# Shaping a minibinder against a bacterial DUF1330 protein

The target is a bacterial protein containing a DUF1330 domain. Its binding site combines a helical face, bearing aromatic residues and prolines, with a neighboring region of strands and loops that includes an acidic patch.

Target sequence: MEAYFIISYDIVDFETFQNYPPAVLGILQQYGGELLVSDTDAVVIEGERKMMHAIIKFPSQEMAMECFNSEEYQAVRAFRVNSTKDNTVIMAKAFNPNA

The binder is a helical protein of 94 residues that meets this site mainly through its first two helices.

Starting binder sequence: GLSKEEKKLIKGLAKLIANLFKIAGGNPNMLLQAFNIIKAGFRMFKKEKIDEAAKELIKDLKKEFKKKGLSKKEYKLAVKEAKKAAKEVKKEMQ

Folding the sequences together gives this model.
């Protein structure tokens, strides 16, 4: 069953953050991750937006967690954590009511 | 004028924009990421400072695009989008 990381945060240090996208994209692909949404101009329908909203699809919860827990990802996680605030990173499962 | 902290923020933004252009490799959908982050960066400034922030960003983009070997055409596109973003963000703040 497919799983999704649902992510939001504000970038407060662009210089440090610049190292995260090039470092992380290849790692996601190694674990079957597909970057479906990466939006820094999201439209507010209700509530408040963060600077970044992202959704990453994985083939399974196991692969999503293997990616997150991997040495490769953990080594670059600091670039995001040290350059952002108000992070939400949650994993949600695919909704397949007809499956 | 822009503060020392504001100039540092813009320098970091210019570095991030240049990296995003390099990752995009000319892909127009990936370049939209860079354009949107320019707007996001300008939203961090007071309305009356946005024009000065845009001028500073354009200056820093020239240095960063040259450093990363990005083309003159790519730099001109980034400049066009920075000017467009400044107008749009000021309009949002009315």
């Amino acid at each position: 069953m497919e799983a999704y990381f649902i992510i939001s945060y504000d970038i407060v240090d662009f210089e440090t953050f610049q190292n995260y996208p090039p470092a992380v994209l290849g790692i996601l692909q190694q674990y079957g991750g597909e970057l479906l949404v990466s939006d820094t101009d999201a439209v507010v329908i209700e509530g408040e937006r963060k600077m970044m909203h992202a959704i990453i699809k994985f083939p399974s919860q196991e692969m999503a967690m293997e990616c997150f827990n991997s040495e490769e990802y953990q080594a670059v996680r600091a670039f995001r954590v040290n350059s952002t605030k108000d992070n939400t990173v949650i994993m949600a499962k695919a909704f397949n009511p007809n499956a | 004028g822009l503060s020392k902290e504001e100039k540092k923020l813009i320098k970091g933004l210019a570095k991030l924009i240049a990296n995003l252009f390099k990752i995009a490799g000319g892909n127009p959908n990936m370049l939209l990421q860079a354009f949107n982050i320019i707007k996001a960066g300008f939203r961090m400034f007071k309305k009356e400072k946005i024009d000065e922030a845009a001028k500073e960003l354009i200056k820093d983009l020239k240095k960063e695009f040259k450093k990363k070997g990005l083309s003159k055409k790519e730099y001109k596109l980034a400049v066009k989008e920075a000017k467009k973003a400044a107008k749009e963000v000021k309009k949002e703040m009315q």

All structures and binding changes described here are computed rather than measured, and reflect how a model rates each variant's interface. Each variant is made from and compared with the parent sequence, meaning the best design so far.

## The target's helical face

What happens when binder leucine 16, which rests against the target's Phe14, Phe17 and Gln18, is changed to glutamate? Predicted binding is sharply reduced, and the binder can no longer be placed on the target with confidence. Burying a negative charge against aromatic rings is probably too costly, and Leu16 stays.

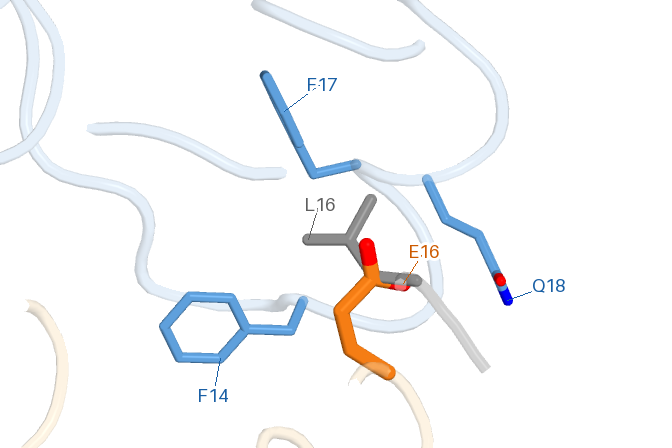
Leucine 16 to glutamate, with the old side chain in gray, the new one in orange, and target Phe14, Phe17 and Gln18 in blue. The close-ups each come from a single predicted structure, whose polar contacts are dashed; only those that persist from model to model count as bonds in the text.

Binder Asn19 hydrogen bonds to the side chain and backbone of target Gln18, so how does changing asparagine 19 to tyrosine play out? The result is a large reduction in predicted binding. Tyrosine reaches target Pro22, but binder Ile23 loses target Pro21 and Pro22, and binder Ile37 loses target Phe14. The ring may be too bulky to let the helices settle.

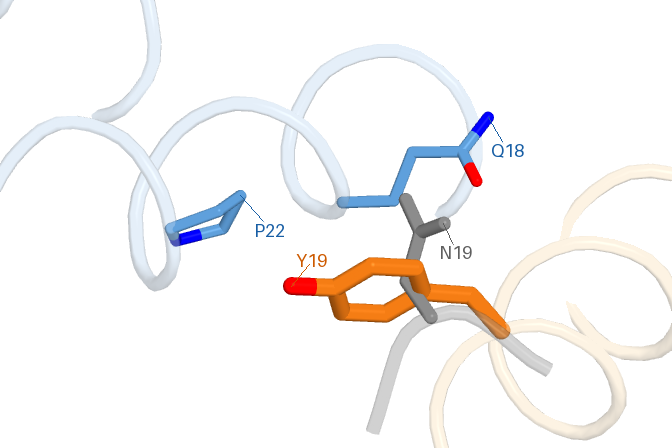
Asparagine 19 to tyrosine, beside target Gln18 and Pro22.

What follows from changing binder lysine 15 to tyrosine, where the lysine lies along target Glu15 and Gln18 and forms a salt bridge with the glutamate? Predicted binding is greatly reduced. Tyrosine keeps only the contact with Gln18, which suggests that the lost charge pair matters.

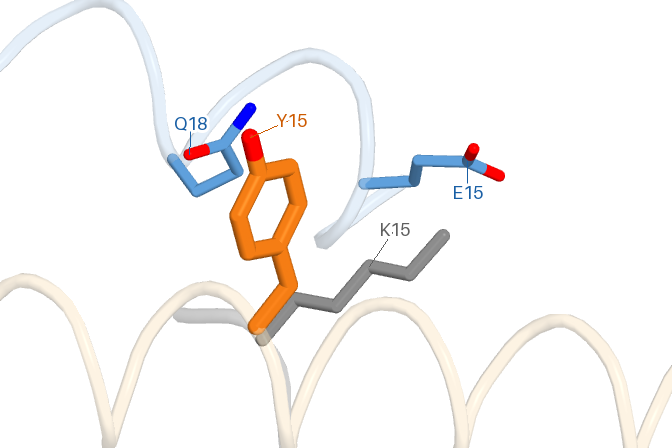
Lysine 15 to tyrosine, with target Glu15 and Gln18.

Binder Gly12 grazes target Phe14 and Glu15, while binder Met44 presses against target Phe14 and Met51. How does a variant with glycine 12 to methionine and methionine 44 to leucine fare? Its predicted binding is much reduced, and no reliable arrangement of the complex emerges. A side chain at position 12 could crowd the interface, or the shorter, branched leucine could fit poorly. The two effects cannot be separated.

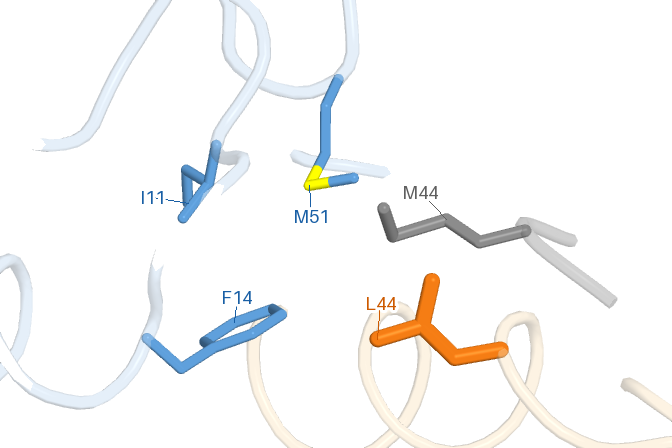
Methionine 44 to leucine, near target Ile11, Phe14 and Met51.

## The prolines, the acidic patch and the surface between

Binder Ile23 contacts target Pro21 and Pro22, and binder Asn36 contacts target Thr40 and Asp41. What comes of isoleucine 23 to methionine together with asparagine 36 to aspartate? Predicted binding is improved, and this variant becomes the parent sequence. Met23 keeps the proline contacts, while Asp36 touches Asp41 and sits near the like charges of target Asp39 and Asp41. Flexible methionine may fit the prolines better, but the contacts do not clearly explain the gain or assign it to either replacement.

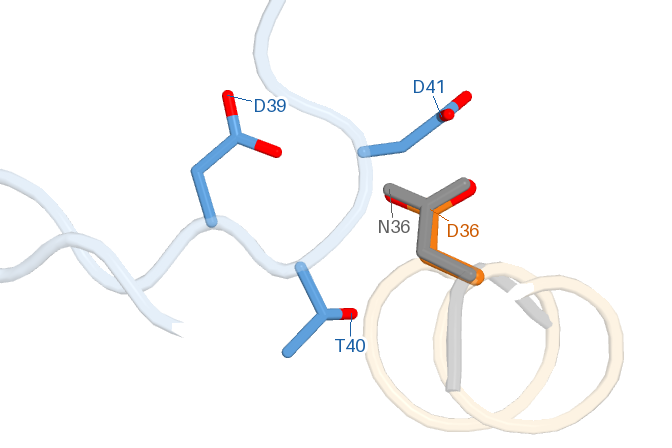
Asparagine 36 to aspartate, facing target Asp39, Thr40 and Asp41.

What if binder lysine 15 to tyrosine is combined with lysine 39 to arginine, replacing the salt bridge partners of target Glu15 and Asp41, respectively? Predicted binding is strongly reduced. Arg39 keeps the bridge to Asp41, whereas Tyr15 touches target Glu15 and Gln18 without a charge pair. Since the tyrosine is damaging on its own, it is the likelier cause.

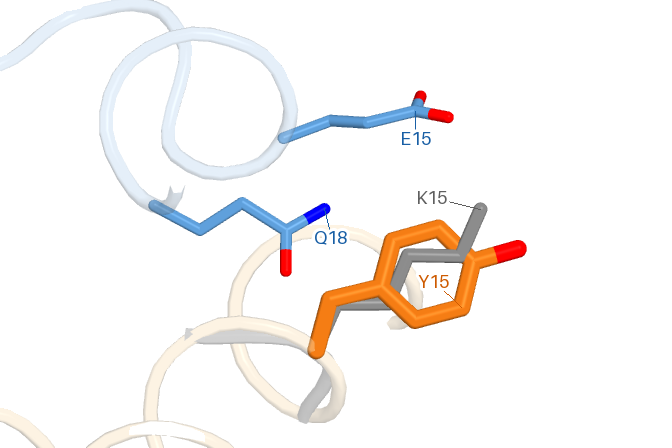
Lysine 15 to tyrosine, alongside target Glu15 and Gln18.

Binder Ile37 leans on target Phe14 and Thr40, and binder Glu74, in the fourth helix, has no lasting contact with the target. What is the effect of isoleucine 37 to methionine with glutamate 74 to aspartate? The pair improves predicted binding, and both replacements enter the parent sequence. Met37 trades Phe14 for target Ile11, stays against Thr40 and makes a backbone hydrogen bond to it. Binder Asp36 also gains a backbone hydrogen bond to Thr40, and binder Met23 reaches target Leu25. The longer, unbranched side chain plausibly seats the binder better, though this variant does not isolate it.

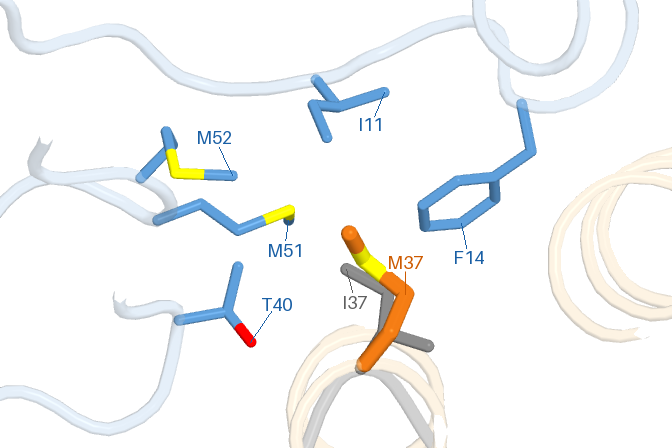
Isoleucine 37 to methionine, among target Ile11, Phe14, Thr40, Met51 and Met52.

How does the binder respond to leucine 9 to proline plus aspartate 36 to asparagine, when Leu9 touches target Phe14 and Asp36 sits by target Asp39, Thr40 and Asp41? Predicted binding is essentially unchanged, so the parent sequence stands. Pro9 only brushes Phe14, and Asn36 holds on to Thr40 and Asp41 without the charge repulsion. Both replacements may matter little, or a loss at one may offset a gain at the other.

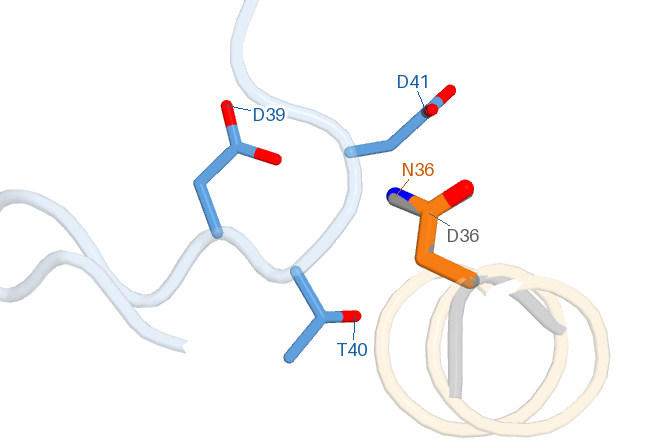
Aspartate 36 to asparagine, with target Asp39, Thr40 and Asp41.

What does changing binder asparagine 19 to valine do, given the asparagine's hydrogen bonds to target Gln18? Predicted binding is improved, and Val19 is carried forward. Valine gives up those bonds and nestles against target Gln18 and Pro22, while binder Leu20 loses touch with target Pro21. A compact nonpolar group seems to suit a space that tyrosine overfills, and the hydrogen bonds appear dispensable.

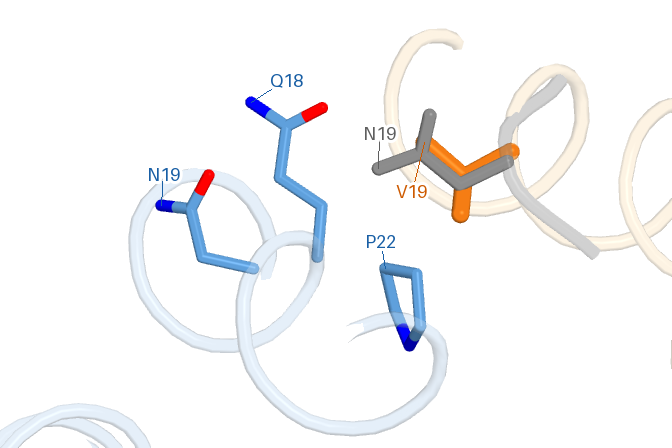
Binder asparagine 19 to valine, next to the target's Gln18, Asn19 and Pro22.

## The strand edge and the surroundings of target Phe14

Binder Gln33 hydrogen bonds to target Ser38 in the starting design, but now only skims Ser38 and Thr40. Does changing glutamine 33 to asparagine make a difference? Predicted binding stays about the same, and glutamine is kept. The shorter amide makes equally faint contact, as might be expected at the rim of an interface.

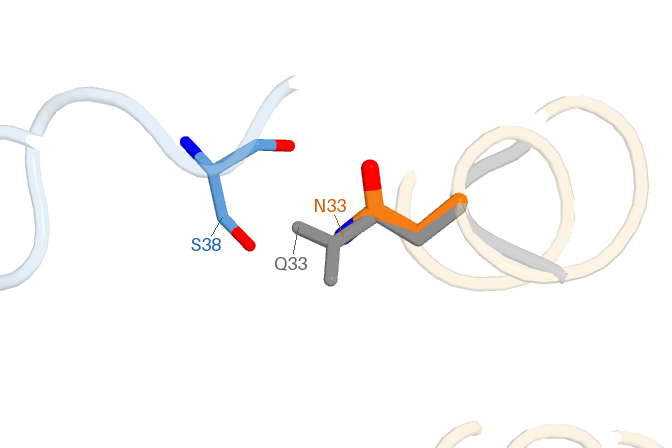
Glutamine 33 to asparagine, near target Ser38.

What about binder leucine 13 to isoleucine, at a position that lies against target Phe14? This leaves predicted binding unchanged, and Leu13 remains. Isoleucine meets the same ring, so either hydrophobic shape seems to serve.

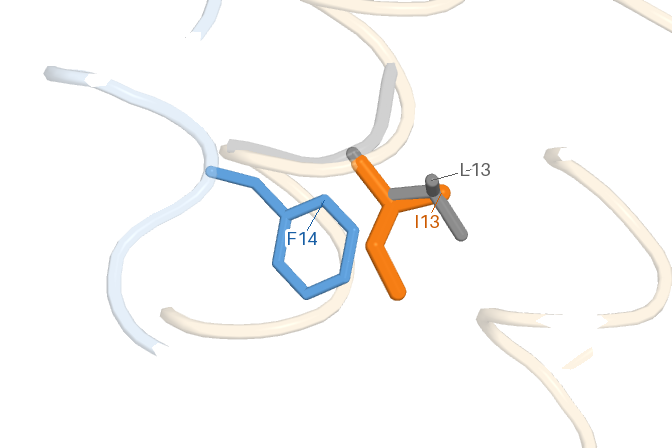
Leucine 13 to isoleucine, beside target Phe14.

Binder Asp36 touches target Asp41 close to Asp39, while binder Arg43 forms a salt bridge with Asp41 near the positive charge of target Arg49. What results from aspartate 36 to glutamate with arginine 43 to lysine? There is no real change in predicted binding, and neither replacement is adopted. The same attractions and repulsions persist, which probably explains the tolerance. Nearby contacts shift: a backbone hydrogen bond to target Thr40 appears at binder position 36 and disappears at Met37, and binder Gln33 re-engages target Ser38.

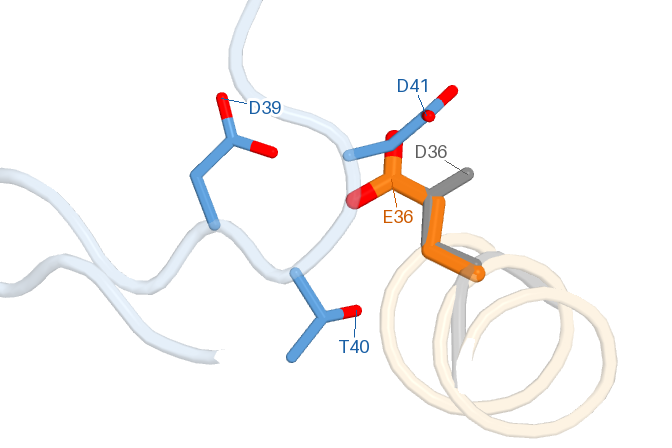
Aspartate 36 to glutamate, facing target Asp39, Thr40 and Asp41.

How do glycine 12 to tyrosine and arginine 43 to alanine affect the binder, where Gly12 lightly touches target Phe14 and Glu15 and Arg43 pairs with target Asp41? Predicted binding is severely reduced, and the binder's placement becomes uncertain. Both variants that enlarge Gly12 behave this way, hinting at a lack of room, but the lost salt bridge could also be responsible here.

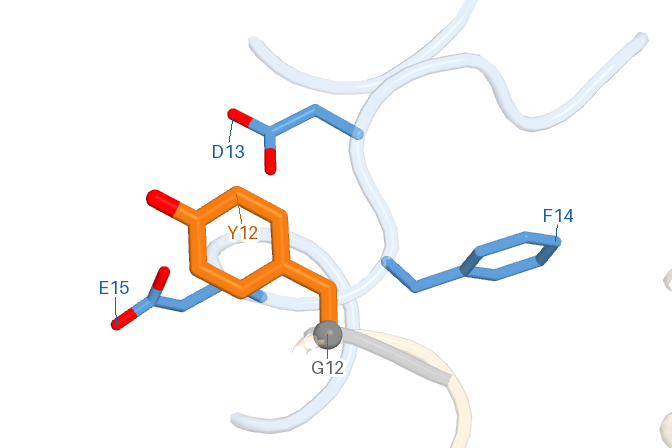
Glycine 12 to tyrosine, laid onto the earlier design's pose, with target Asp13, Phe14 and Glu15.

What happens on changing binder glutamine 33, with its glancing contact to target Ser38 and Thr40, to serine? Predicted binding holds level, and the parent sequence is retained. Serine makes only a faint contact with Thr40, again suggesting that this position contributes little.

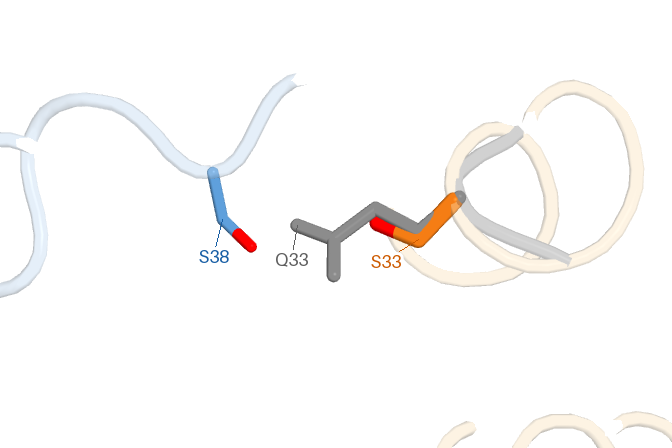
Glutamine 33 to serine, near target Ser38.

Binder Met23 covers target Pro21, Pro22 and Leu25, and binder Gly41 just reaches target Phe14. Where do methionine 23 to tryptophan and glycine 41 to tyrosine lead? They reduce predicted binding by a wide margin. Trp23 meets the same partners and Tyr41 lies against Phe14, but binder Lys15 loses its contact with target Gln18. Either large ring might wedge the binder away from its preferred fit.

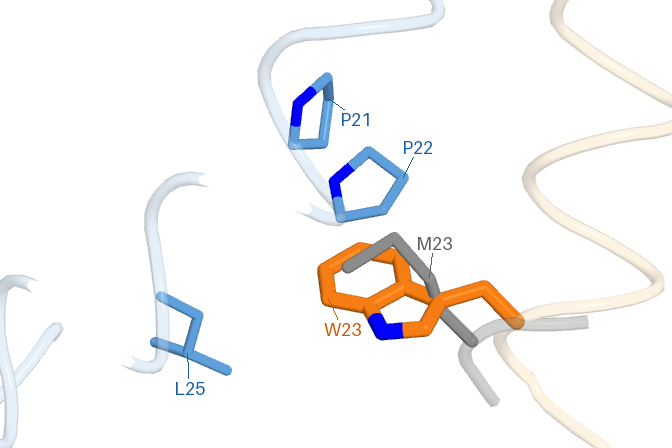
Methionine 23 to tryptophan, with target Pro21, Pro22 and Leu25.

Binder Asp36 sits against target Asp41 and near Asp39, while binder Asp74 has no steady partner on the target. What is the outcome of aspartate 36 to asparagine with aspartate 74 to glutamate, which restores both starting residues? Predicted binding is about unchanged, and the parent sequence stays. Asn36 touches Asp41 and makes a backbone hydrogen bond to target Thr40, binder Gln33 regains target Ser38, and Glu74 stays out of steady contact. Because both aspartates can be given up together, the earlier paired gains most likely come from Met23 and Met37.

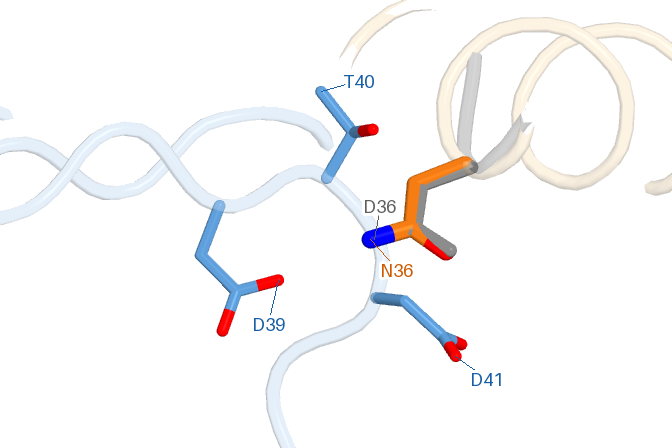
Aspartate 36 to asparagine, beside target Asp39, Thr40 and Asp41.

## The whole interface

The best design carries asparagine 19 to valine, isoleucine 23 to methionine, asparagine 36 to aspartate, isoleucine 37 to methionine and glutamate 74 to aspartate. Its predicted binding is greatly improved over the start, and its interface is modelled with confidence.

Final binder sequence: GLSKEEKKLIKGLAKLIAVLFKMAGGNPNMLLQAFDMIKAGFRMFKKEKIDEAAKELIKDLKKEFKKKGLSKKDYKLAVKEAKKAAKEVKKEMQ

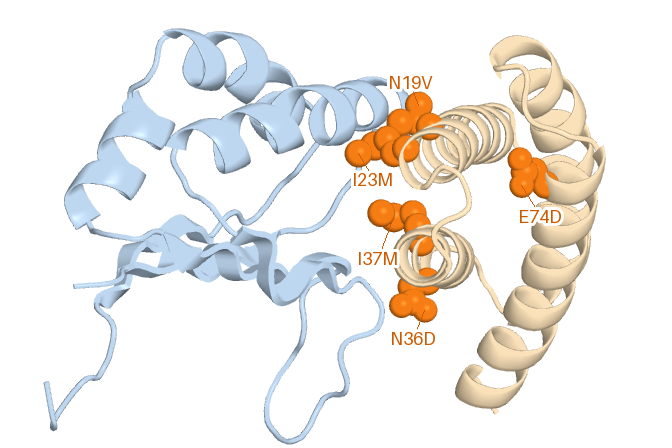
The final complex, with the target in pale blue, the binder in pale orange, and side chains that differ from the start as orange spheres.

The predictions favor a hydrophobic cradle around target Phe14, built from binder Leu9, Leu13, Leu16 and Met44, with Ala40 and Met44 covering target Met51. Position 16 should stay nonpolar, and position 13 accepts leucine or isoleucine. They also favor a compact valine at binder position 19 and, by inference from paired replacements, flexible methionines at 23, against the target's prolines and Leu25, and at 37, against target Ile11 and Thr40.

Around this core, the favored designs keep positive side chains opposite the target's acids: binder Lys15 for Glu15, and Lys39 with arginine or lysine at 43 for Asp41. Binder positions 33 and 36 tolerate several polar residues. The predictions argue against a negative charge at 16 and tyrosine at 15 or 19. They also caution against bulky residues at glycines 12 and 41, tryptophan at 23, alanine at 43 and leucine at 44, although each of these is seen only alongside another replacement.